Interviewer: What surface does this nanobody cover on its target, a phage protein from Staphylococcus?

The target sequence is: MKNETLVIQIQDRRYFEETDELGRNYIGYSPDLSDEQIYEAARGFWSLNPSRVFQIDRIFVVYNDRIVLEANLTGLQRIHNGRYYFTGDIINNSEYVGKNIRLNKSQNRVNYIDTLELEDRIY

The starting nanobody is: EVQLVESGGGLVQTGDSLRLSCAASGSIADALSEAWFRQAPGKQRELVARVFSDGITRYADFAKVRFTISRDTAKQTVYLQMSSLRPEDTAVYYCAVRTRRGDYWGQGTQVTVSS

Predicted complex (target, then binder):
Amino acid sequence: MKNETLVIQIQDRRYFEETDELGRNYIGYSPDLSDEQIYEAARGFWSLNPSRVFQIDRIFVVYNDRIVLEANLTGLQRIHNGRYYFTGDIINNSEYVGKNIRLNKSQNRVNYIDTLELEDRIY
Amino acid sequence: EVQLVESGGGLVQTGDSLRLSCAASGSIADALSEAWFRQAPGKQRELVARVFSDGITRYADFAKVRFTISRDTAKQTVYLQMSSLRPEDTAVYYCAVRTRRGDYWGQGTQVTVSS
Repeated sequence: MKNETLVIQIQDRRYFEETDELGRNYIGYSPDLSDEQIYEAARGFWSLNPSRVFQIDRIFVVYNDRIVLEANLTGLQRIHNGRYYFTGDIINNSEYVGKNIRLNKSQNRVNYIDTLELEDRIY
Repeated sequence: EVQLVESGGGLVQTGDSLRLSCAASGSIADALSEAWFRQAPGKQRELVARVFSDGITRYADFAKVRFTISRDTAKQTVYLQMSSLRPEDTAVYYCAVRTRRGDYWGQGTQVTVSS
């Protein structure tokens, strides 16, 4: 049943004057972030397919091909127009964090990768 | 049930190009990836190239410049374009398809590159 990994590609950290619905005035990644900060930066807002998200078994947050966080999904909240944020549990001592993953680098920041293909994609 | 049949192999000279084809009977619409492997006499089977369902590719180091994997979804066919062939490319080339139902392999096609 659960057979896909949700992959969220995040970009360089940027700041804004106004806060969003999660109270953030930022998006993106920087090298000094704690796991909790990476999680908050990555958890929304995304164009997600809720029925497909129900089938995932893990979340990877990826920056420049590197997996920087692994999390489980524990909840999904709709904002508007098919946009969502998720809640999740950060996976400590992840076997994947620090490794690279082969991804299509098109405009899609959200990818669903079949878990059977992870080892062929990890490098 | 899926069956894979490779074609396009043969005897060629150093510097030549070949295009290998792999035709699937039965549906591979659910394929996670398609790949070409090769096995030379006395050696272990090794990956040549793989294409994932989202179109991204992975190549062995020896293949990165000279070989291109592609697929035609409508024809259920996977290709390996090989150029600048060398004697060390001599091997049996196998097509493989990974699905959640299992991995499928072709019987192989011989490629022989003479000096």

Designer: It covers an acidic patch formed by the target's Asp114, on a strand, and Glu117 and Asp120, on a helix that also carries Leu116 and Arg121. It also reaches the target loop from Arg102 to Asn104. Numbering is sequential along each chain, with no antibody scheme. Every structure and outcome here is a computed prediction, not a laboratory measurement.

Interviewer: What do Leu32Arg, Phe52Lys and Arg100Tyr do to the binder?

Designer: Predicted binding is far weaker, with no reliable placement on the target. Originally, CDR1's Leu32 rests against target Asp114, Leu116 and Glu117, CDR2's Phe52 against target Asp120 and Arg121, and CDR3's Arg100 forms a salt bridge with target Asp114. All three loops change, so the cause cannot be isolated.

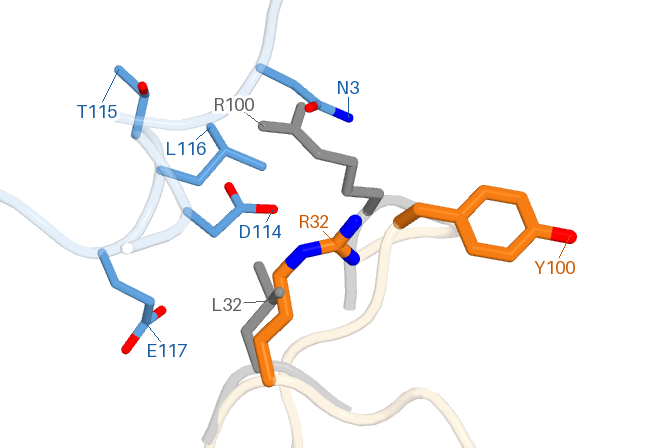
Arg100Tyr and Leu32Arg near target Asp114, Leu116 and Glu117, with old side chains gray, new ones orange and target residues blue. The close-ups each come from a single predicted structure, whose polar contacts are dashed; the discussion ignores those that don't recur across predictions.

Interviewer: What about Ser33Asn, Phe52Tyr and Ile56Leu?

Designer: They are predicted to improve binding, and this variant becomes the current lead. Binder position 33 switches its hydrogen bond from target Glu117 to Asp120. Tyr52 keeps the aromatic packing, extends it to target Glu117 and hydrogen-bonds to the backbone of Asp120, plausibly through its added hydroxyl. Leu56 touches target Arg102 as well as Leu103 and Asn104.

Elsewhere, binder Ser53 gains a hydrogen bond to target Glu117, though binder Asp54 approaches that like charge. Target Asp120 also loses its salt bridge with binder Arg50 and its backbone hydrogen bond with binder Arg58. The gains apparently outweigh these costs.

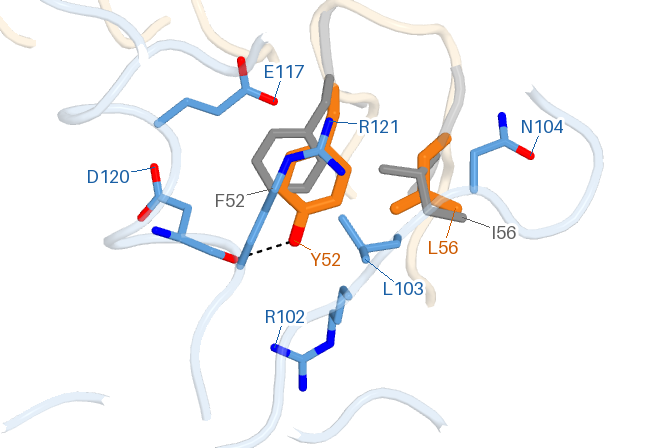
Phe52Tyr and Ile56Leu near target Arg102, Leu103, Glu117 and Asp120.

Interviewer: From that lead, how do Ala29Ser, Asn33Ser, Tyr52Arg and Leu56Ile fare?

Designer: The calculation strongly disfavors them and finds no dependable pose. Binder Ala29 has no steady contact to lose, but positions 33 and 56 revert, and the ring at 52 gives way to a positive charge that target Arg121 might repel.

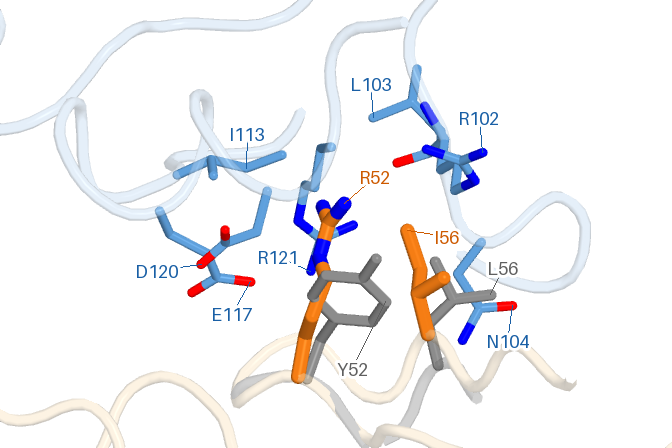
Tyr52Arg and Leu56Ile near target Leu103, Asp120 and Arg121.

Interviewer: And Ala29Ser with Leu32Tyr and Arg100Pro?

Designer: These are expected to hurt badly, leaving the pose uncertain. Proline cannot reproduce Arg100's salt bridge to target Asp114 or its hydrogen bond to the backbone of target Asn3. Tyrosine may also be too bulky for Leu32's place.

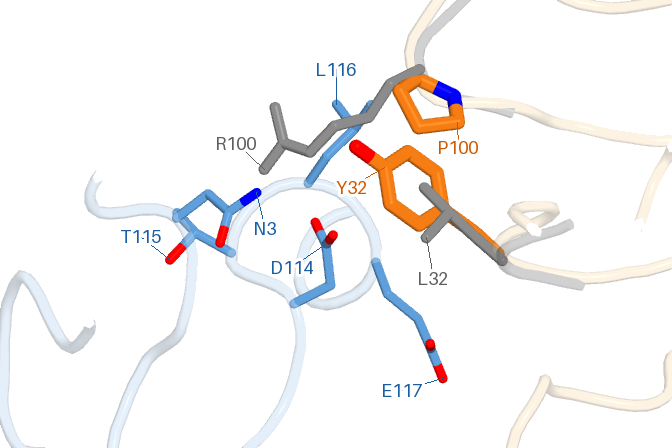
Leu32Tyr and Arg100Pro beside target Asn3, Asp114 and Leu116.

Interviewer: What happens with Leu32Val, Tyr52Asn and Arg58Tyr?

Designer: The set is computed to be very unfavorable. It removes binder Arg58's charge from beside target Arg102, but also shortens the side chains at 32 and 52 that lie against the target helix. Lost packing may dominate, though there is no trustworthy pose to inspect.

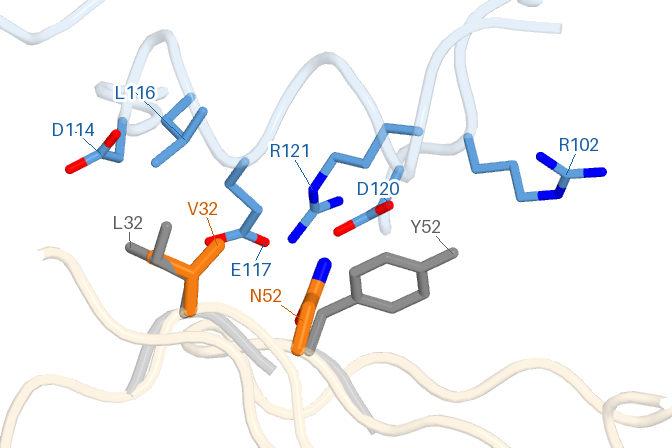
Tyr52Asn and Leu32Val with target Leu116, Glu117 and Asp120.

Interviewer: Suppose CDR2 takes Arg50Leu, Tyr52Leu, Asp54Thr and Leu56Ser?

Designer: Predicted binding drops sharply, and no clear complex emerges. The binder gives up the arginine and ring touching target Asp120, the acid paired with target Arg121, and the leucine covering the target loop. Any of those losses could matter.

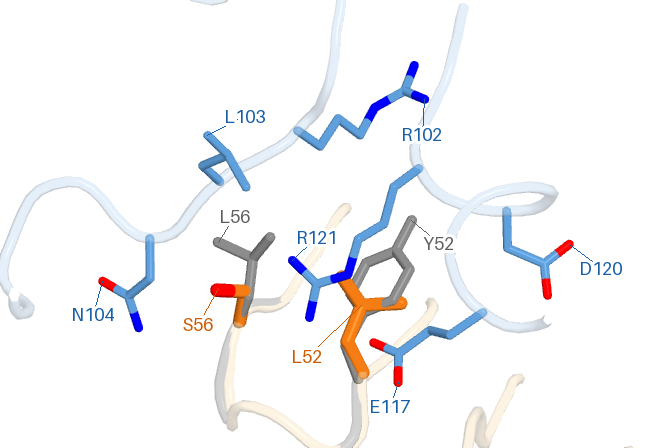
Tyr52Leu and Leu56Ser near target Leu103, Asp120 and Arg121.

Interviewer: How about Ser53Tyr, Leu56Ile and Arg100Leu?

Designer: They are predicted to impair binding severely, with the placement unresolved. Leucine at 100 could still pack against target Leu116 but cannot pair with Asp114's charge. Tyrosine may not fit where the small Ser53 bonds to target Glu117.

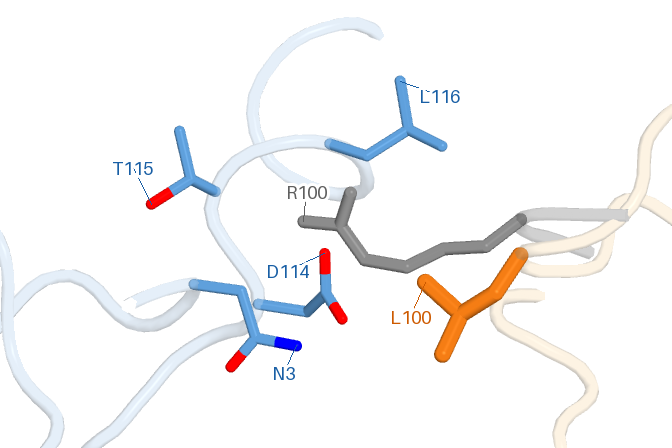
Arg100Leu beside target Asn3, Asp114 and Leu116.

Interviewer: And Leu32Phe, Asn33Met and Arg100Tyr?

Designer: This variant is heavily disfavored by the calculation and has no settled pose. Binder Asn33's hydrogen bond to target Asp120 and Arg100's salt bridge are traded for largely hydrophobic groups, probably poor partners for carboxylates.

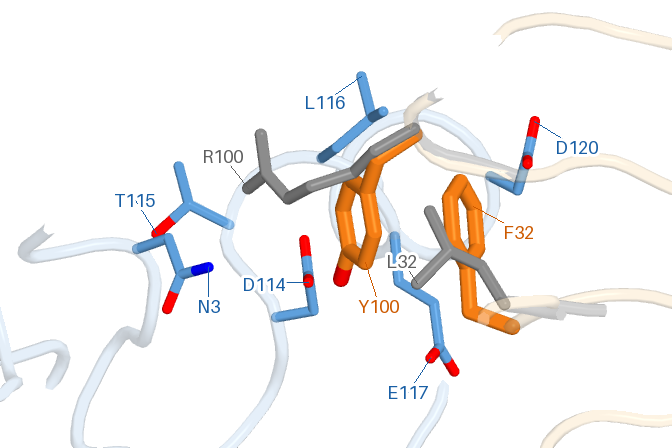
Arg100Tyr and Leu32Phe near target Asp114, Leu116 and Glu117.

Interviewer: What of Leu32Tyr, Ser53Arg, Asp54Glu and Arg100Gln?

Designer: Modelled binding is much weaker, and the geometry is uncertain. Arginine at 53 might seem suited to target Glu117, and glutamate preserves the charge at 54, but both need more room. Glutamine at 100 is polar yet offers target Asp114 no opposite charge.

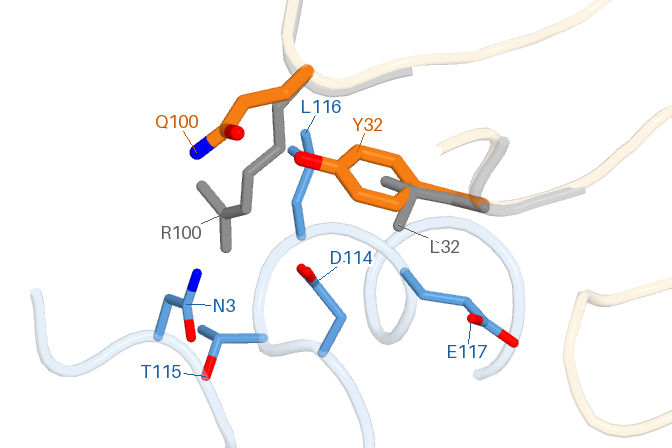
Leu32Tyr and Arg100Gln with target Asn3, Asp114 and Leu116.

Interviewer: Where do Asn33His, Asp54Tyr and Leu56Val leave things?

Designer: They are expected to hurt greatly, with no convincing pose. Tyrosine cannot keep binder Asp54's salt bridge to target Arg121, valine has less reach toward the target loop, and histidine may not match asparagine's hydrogen-bond geometry.

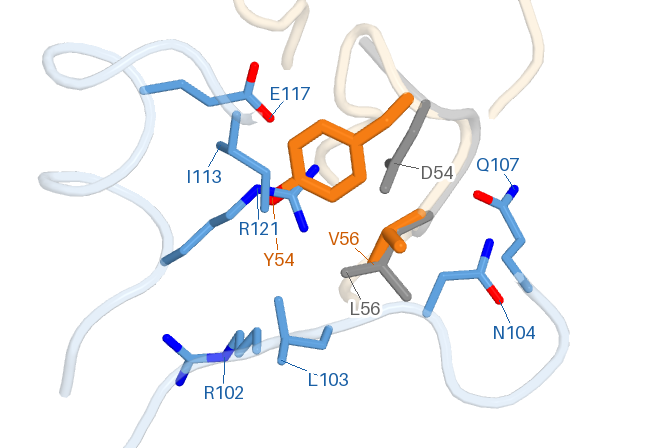
Asp54Tyr and Leu56Val near target Leu103, Asn104 and Arg121.

Interviewer: What about Tyr52Trp with Leu56Thr?

Designer: The pair is computed to be highly unfavorable, and the binder cannot be placed reliably. Tryptophan is aromatic but larger and lacks tyrosine's hydroxyl, while threonine offers the target loop less hydrophobic surface. Either could be responsible.

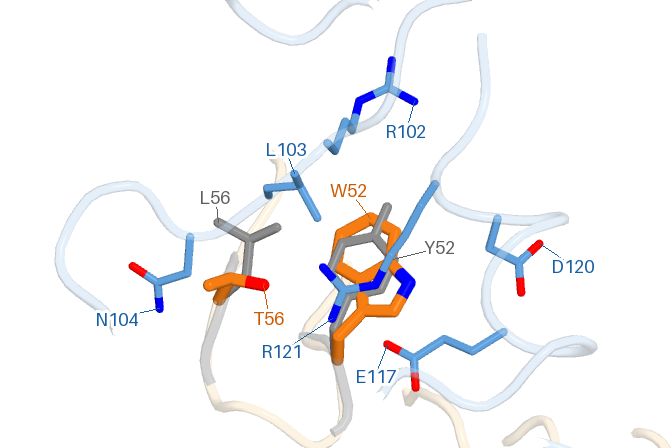
Tyr52Trp and Leu56Thr beside target Arg102, Leu103 and Asp120.

Interviewer: And Asn33Ser, Glu34Met, Tyr52Phe and Leu56Thr?

Designer: Predicted binding is far weaker, without a credible pose. Binder Glu34 has no steady contact, while the reversions at 33 and 52 remove side chains that hydrogen-bond to target Asp120. Threonine at 56 is again a suspect, but it is not isolated.

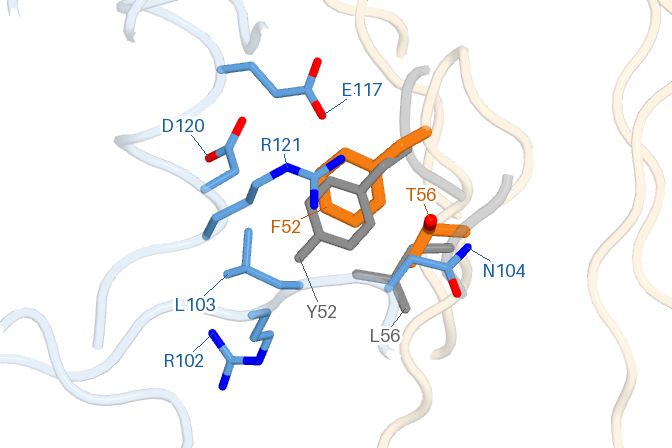
Tyr52Phe and Leu56Thr near target Leu103, Asp120 and Arg121.

Interviewer: What do Arg98Lys and Asp103Arg do in CDR3?

Designer: The calculation favors them, and both join the current lead. Lys98 keeps arginine's salt bridges to target Glu119 and Asp120 and adds a hydrogen bond to the backbone of target Leu116. Binder position 103, previously without a steady contact, now pairs with those same acids. Replacing a negative charge with a positive one here plausibly helps, although the credit belongs to the pair. Binder Asp54 also no longer sits close to target Glu117, while binder Arg100 loses its hydrogen bond to target Asn3.

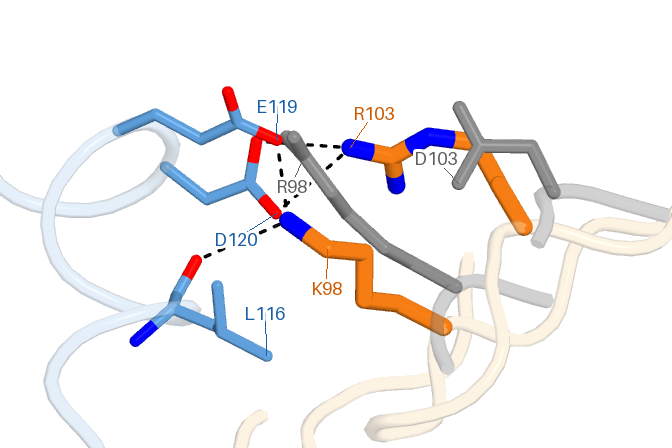
Arg98Lys and Asp103Arg with target Leu116, Glu119 and Asp120.

Interviewer: How do Ile28Thr, Ala29Ser and Asp30Asn compare with that?

Designer: Predicted binding is essentially unchanged, so they are not kept. These CDR1 positions make no steady target contact before or after. Elsewhere, binder Asp54 gains packing against target Gln107, and binder Lys98 loses its salt bridge to target Asp120.

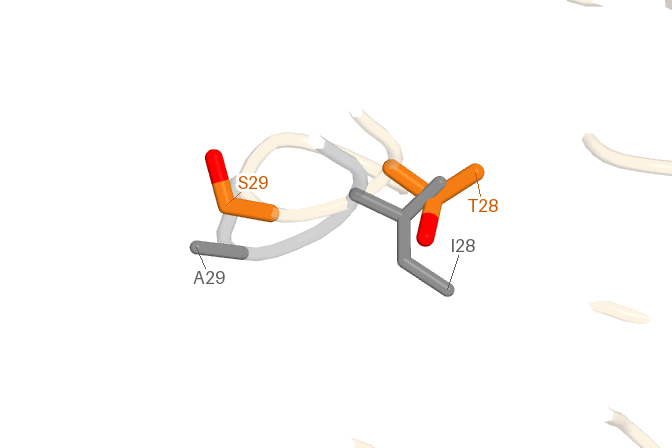
Ile28Thr and Ala29Ser, with no target residue close enough to draw.

Interviewer: What about Arg50Gln, Ser53Gly, Arg58Lys and Arg100Ser?

Designer: They are predicted to impair binding greatly, leaving no firm pose. In the current lead Ser53 only grazes target Glu117, and lysine preserves the charge at 58. That makes the lost arginines facing target Asp120 and Asp114 the likelier causes.

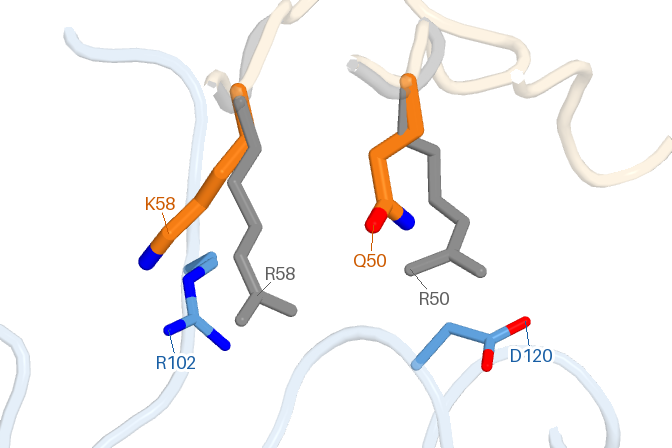
Arg58Lys and Arg50Gln beside target Arg102 and Asp120.

Interviewer: And Leu32Ile, Asn33Gln, Arg50Tyr and Lys98His?

Designer: The computed effect is strongly unfavorable, with the placement in doubt. Tyrosine and the mostly neutral histidine withdraw positive charge from around target Glu119 and Asp120. The CDR1 mutations preserve chemistry but alter shape, which may also disturb the fit.

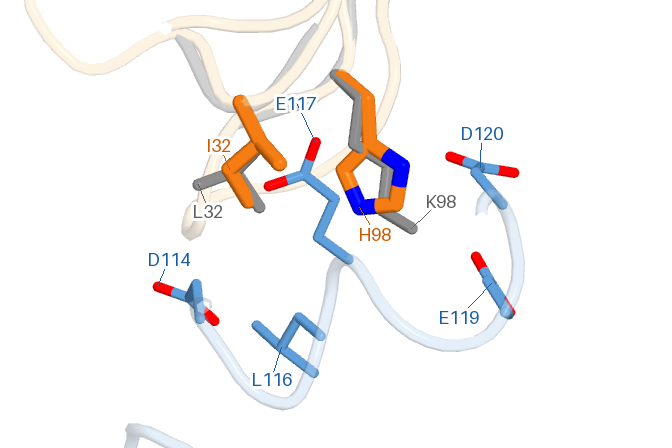
Lys98His and Leu32Ile near target Leu116, Glu119 and Asp120.

Interviewer: How do Arg50Thr, Lys98Leu and Arg100Phe fare?

Designer: Expected binding is much weaker, and no dependable complex is found. Each mutation removes a positive charge facing the target's Asp114, Glu119 or Asp120, suggesting that hydrophobic contact is a poor substitute for charge pairing here.

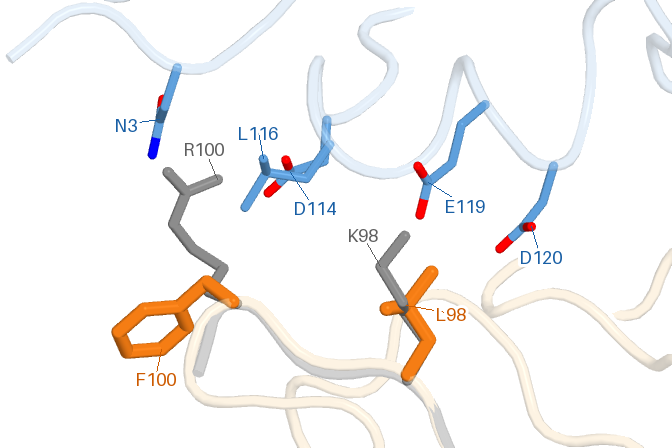
Lys98Leu and Arg100Phe with target Asp114, Glu119 and Asp120.

Interviewer: What happens with Ile28Thr, Asp30Asn, Glu34Met and Arg101Ser?

Designer: Predicted binding is stronger, and this variant becomes the current lead. None of these positions steadily touches the target before or after, so direct contacts do not explain the gain. The effect may be indirect: binder Asn33 and the backbone of Ser53 gain hydrogen bonds to target Glu117, while binder Lys98 loses its salt bridge to target Asp120.

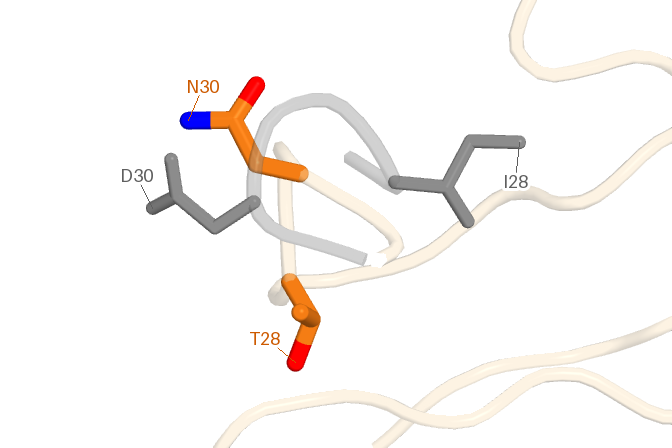
Ile28Thr and Asp30Asn, with no target residue near enough to show.

Interviewer: Which design comes out best overall?

Designer: That one, with far stronger predicted binding than the start and a confidently modelled interface. It carries Ile28Thr, Asp30Asn, Ser33Asn, Glu34Met, Phe52Tyr, Ile56Leu, Arg98Lys, Arg101Ser and Asp103Arg.

Its sequence is: EVQLVESGGGLVQTGDSLRLSCAASGSTANALNMAWFRQAPGKQRELVARVYSDGLTRYADFAKVRFTISRDTAKQTVYLQMSSLRPEDTAVYYCAVKTRSGRYWGQGTQVTVSS

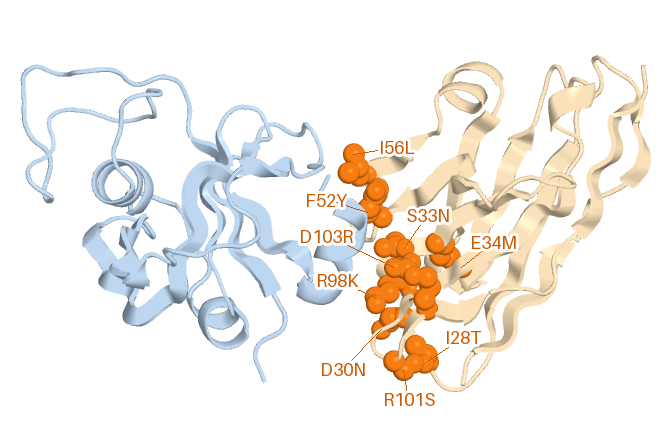
The whole final complex, with the target pale blue, the binder pale orange and side chains that differ from the start as orange spheres.

Interviewer: So what does this target want from a binder?

Designer: The predictions favor positive side chains facing its acids: binder Arg100 at target Asp114, Lys98 at Glu119, Arg50 at Asp120, and Arg103 at both Glu119 and Asp120. Binder Asp54 supplies the opposite charge for target Arg121.

For packing, they favor the binder's Leu32 against target Asp114 and Leu116, its Tyr52 along the helix, and its Leu56 against target Arg102 and Leu103. Small polar binder residues, Asn33 and Ser53, provide hydrogen bonds to target Glu117.

They disfavor variants that strip those positive charges, replace the tyrosine or reshape the leucines, even conservatively. Because the mutations all come in groups, the support is firmer for this overall pattern than for any single residue.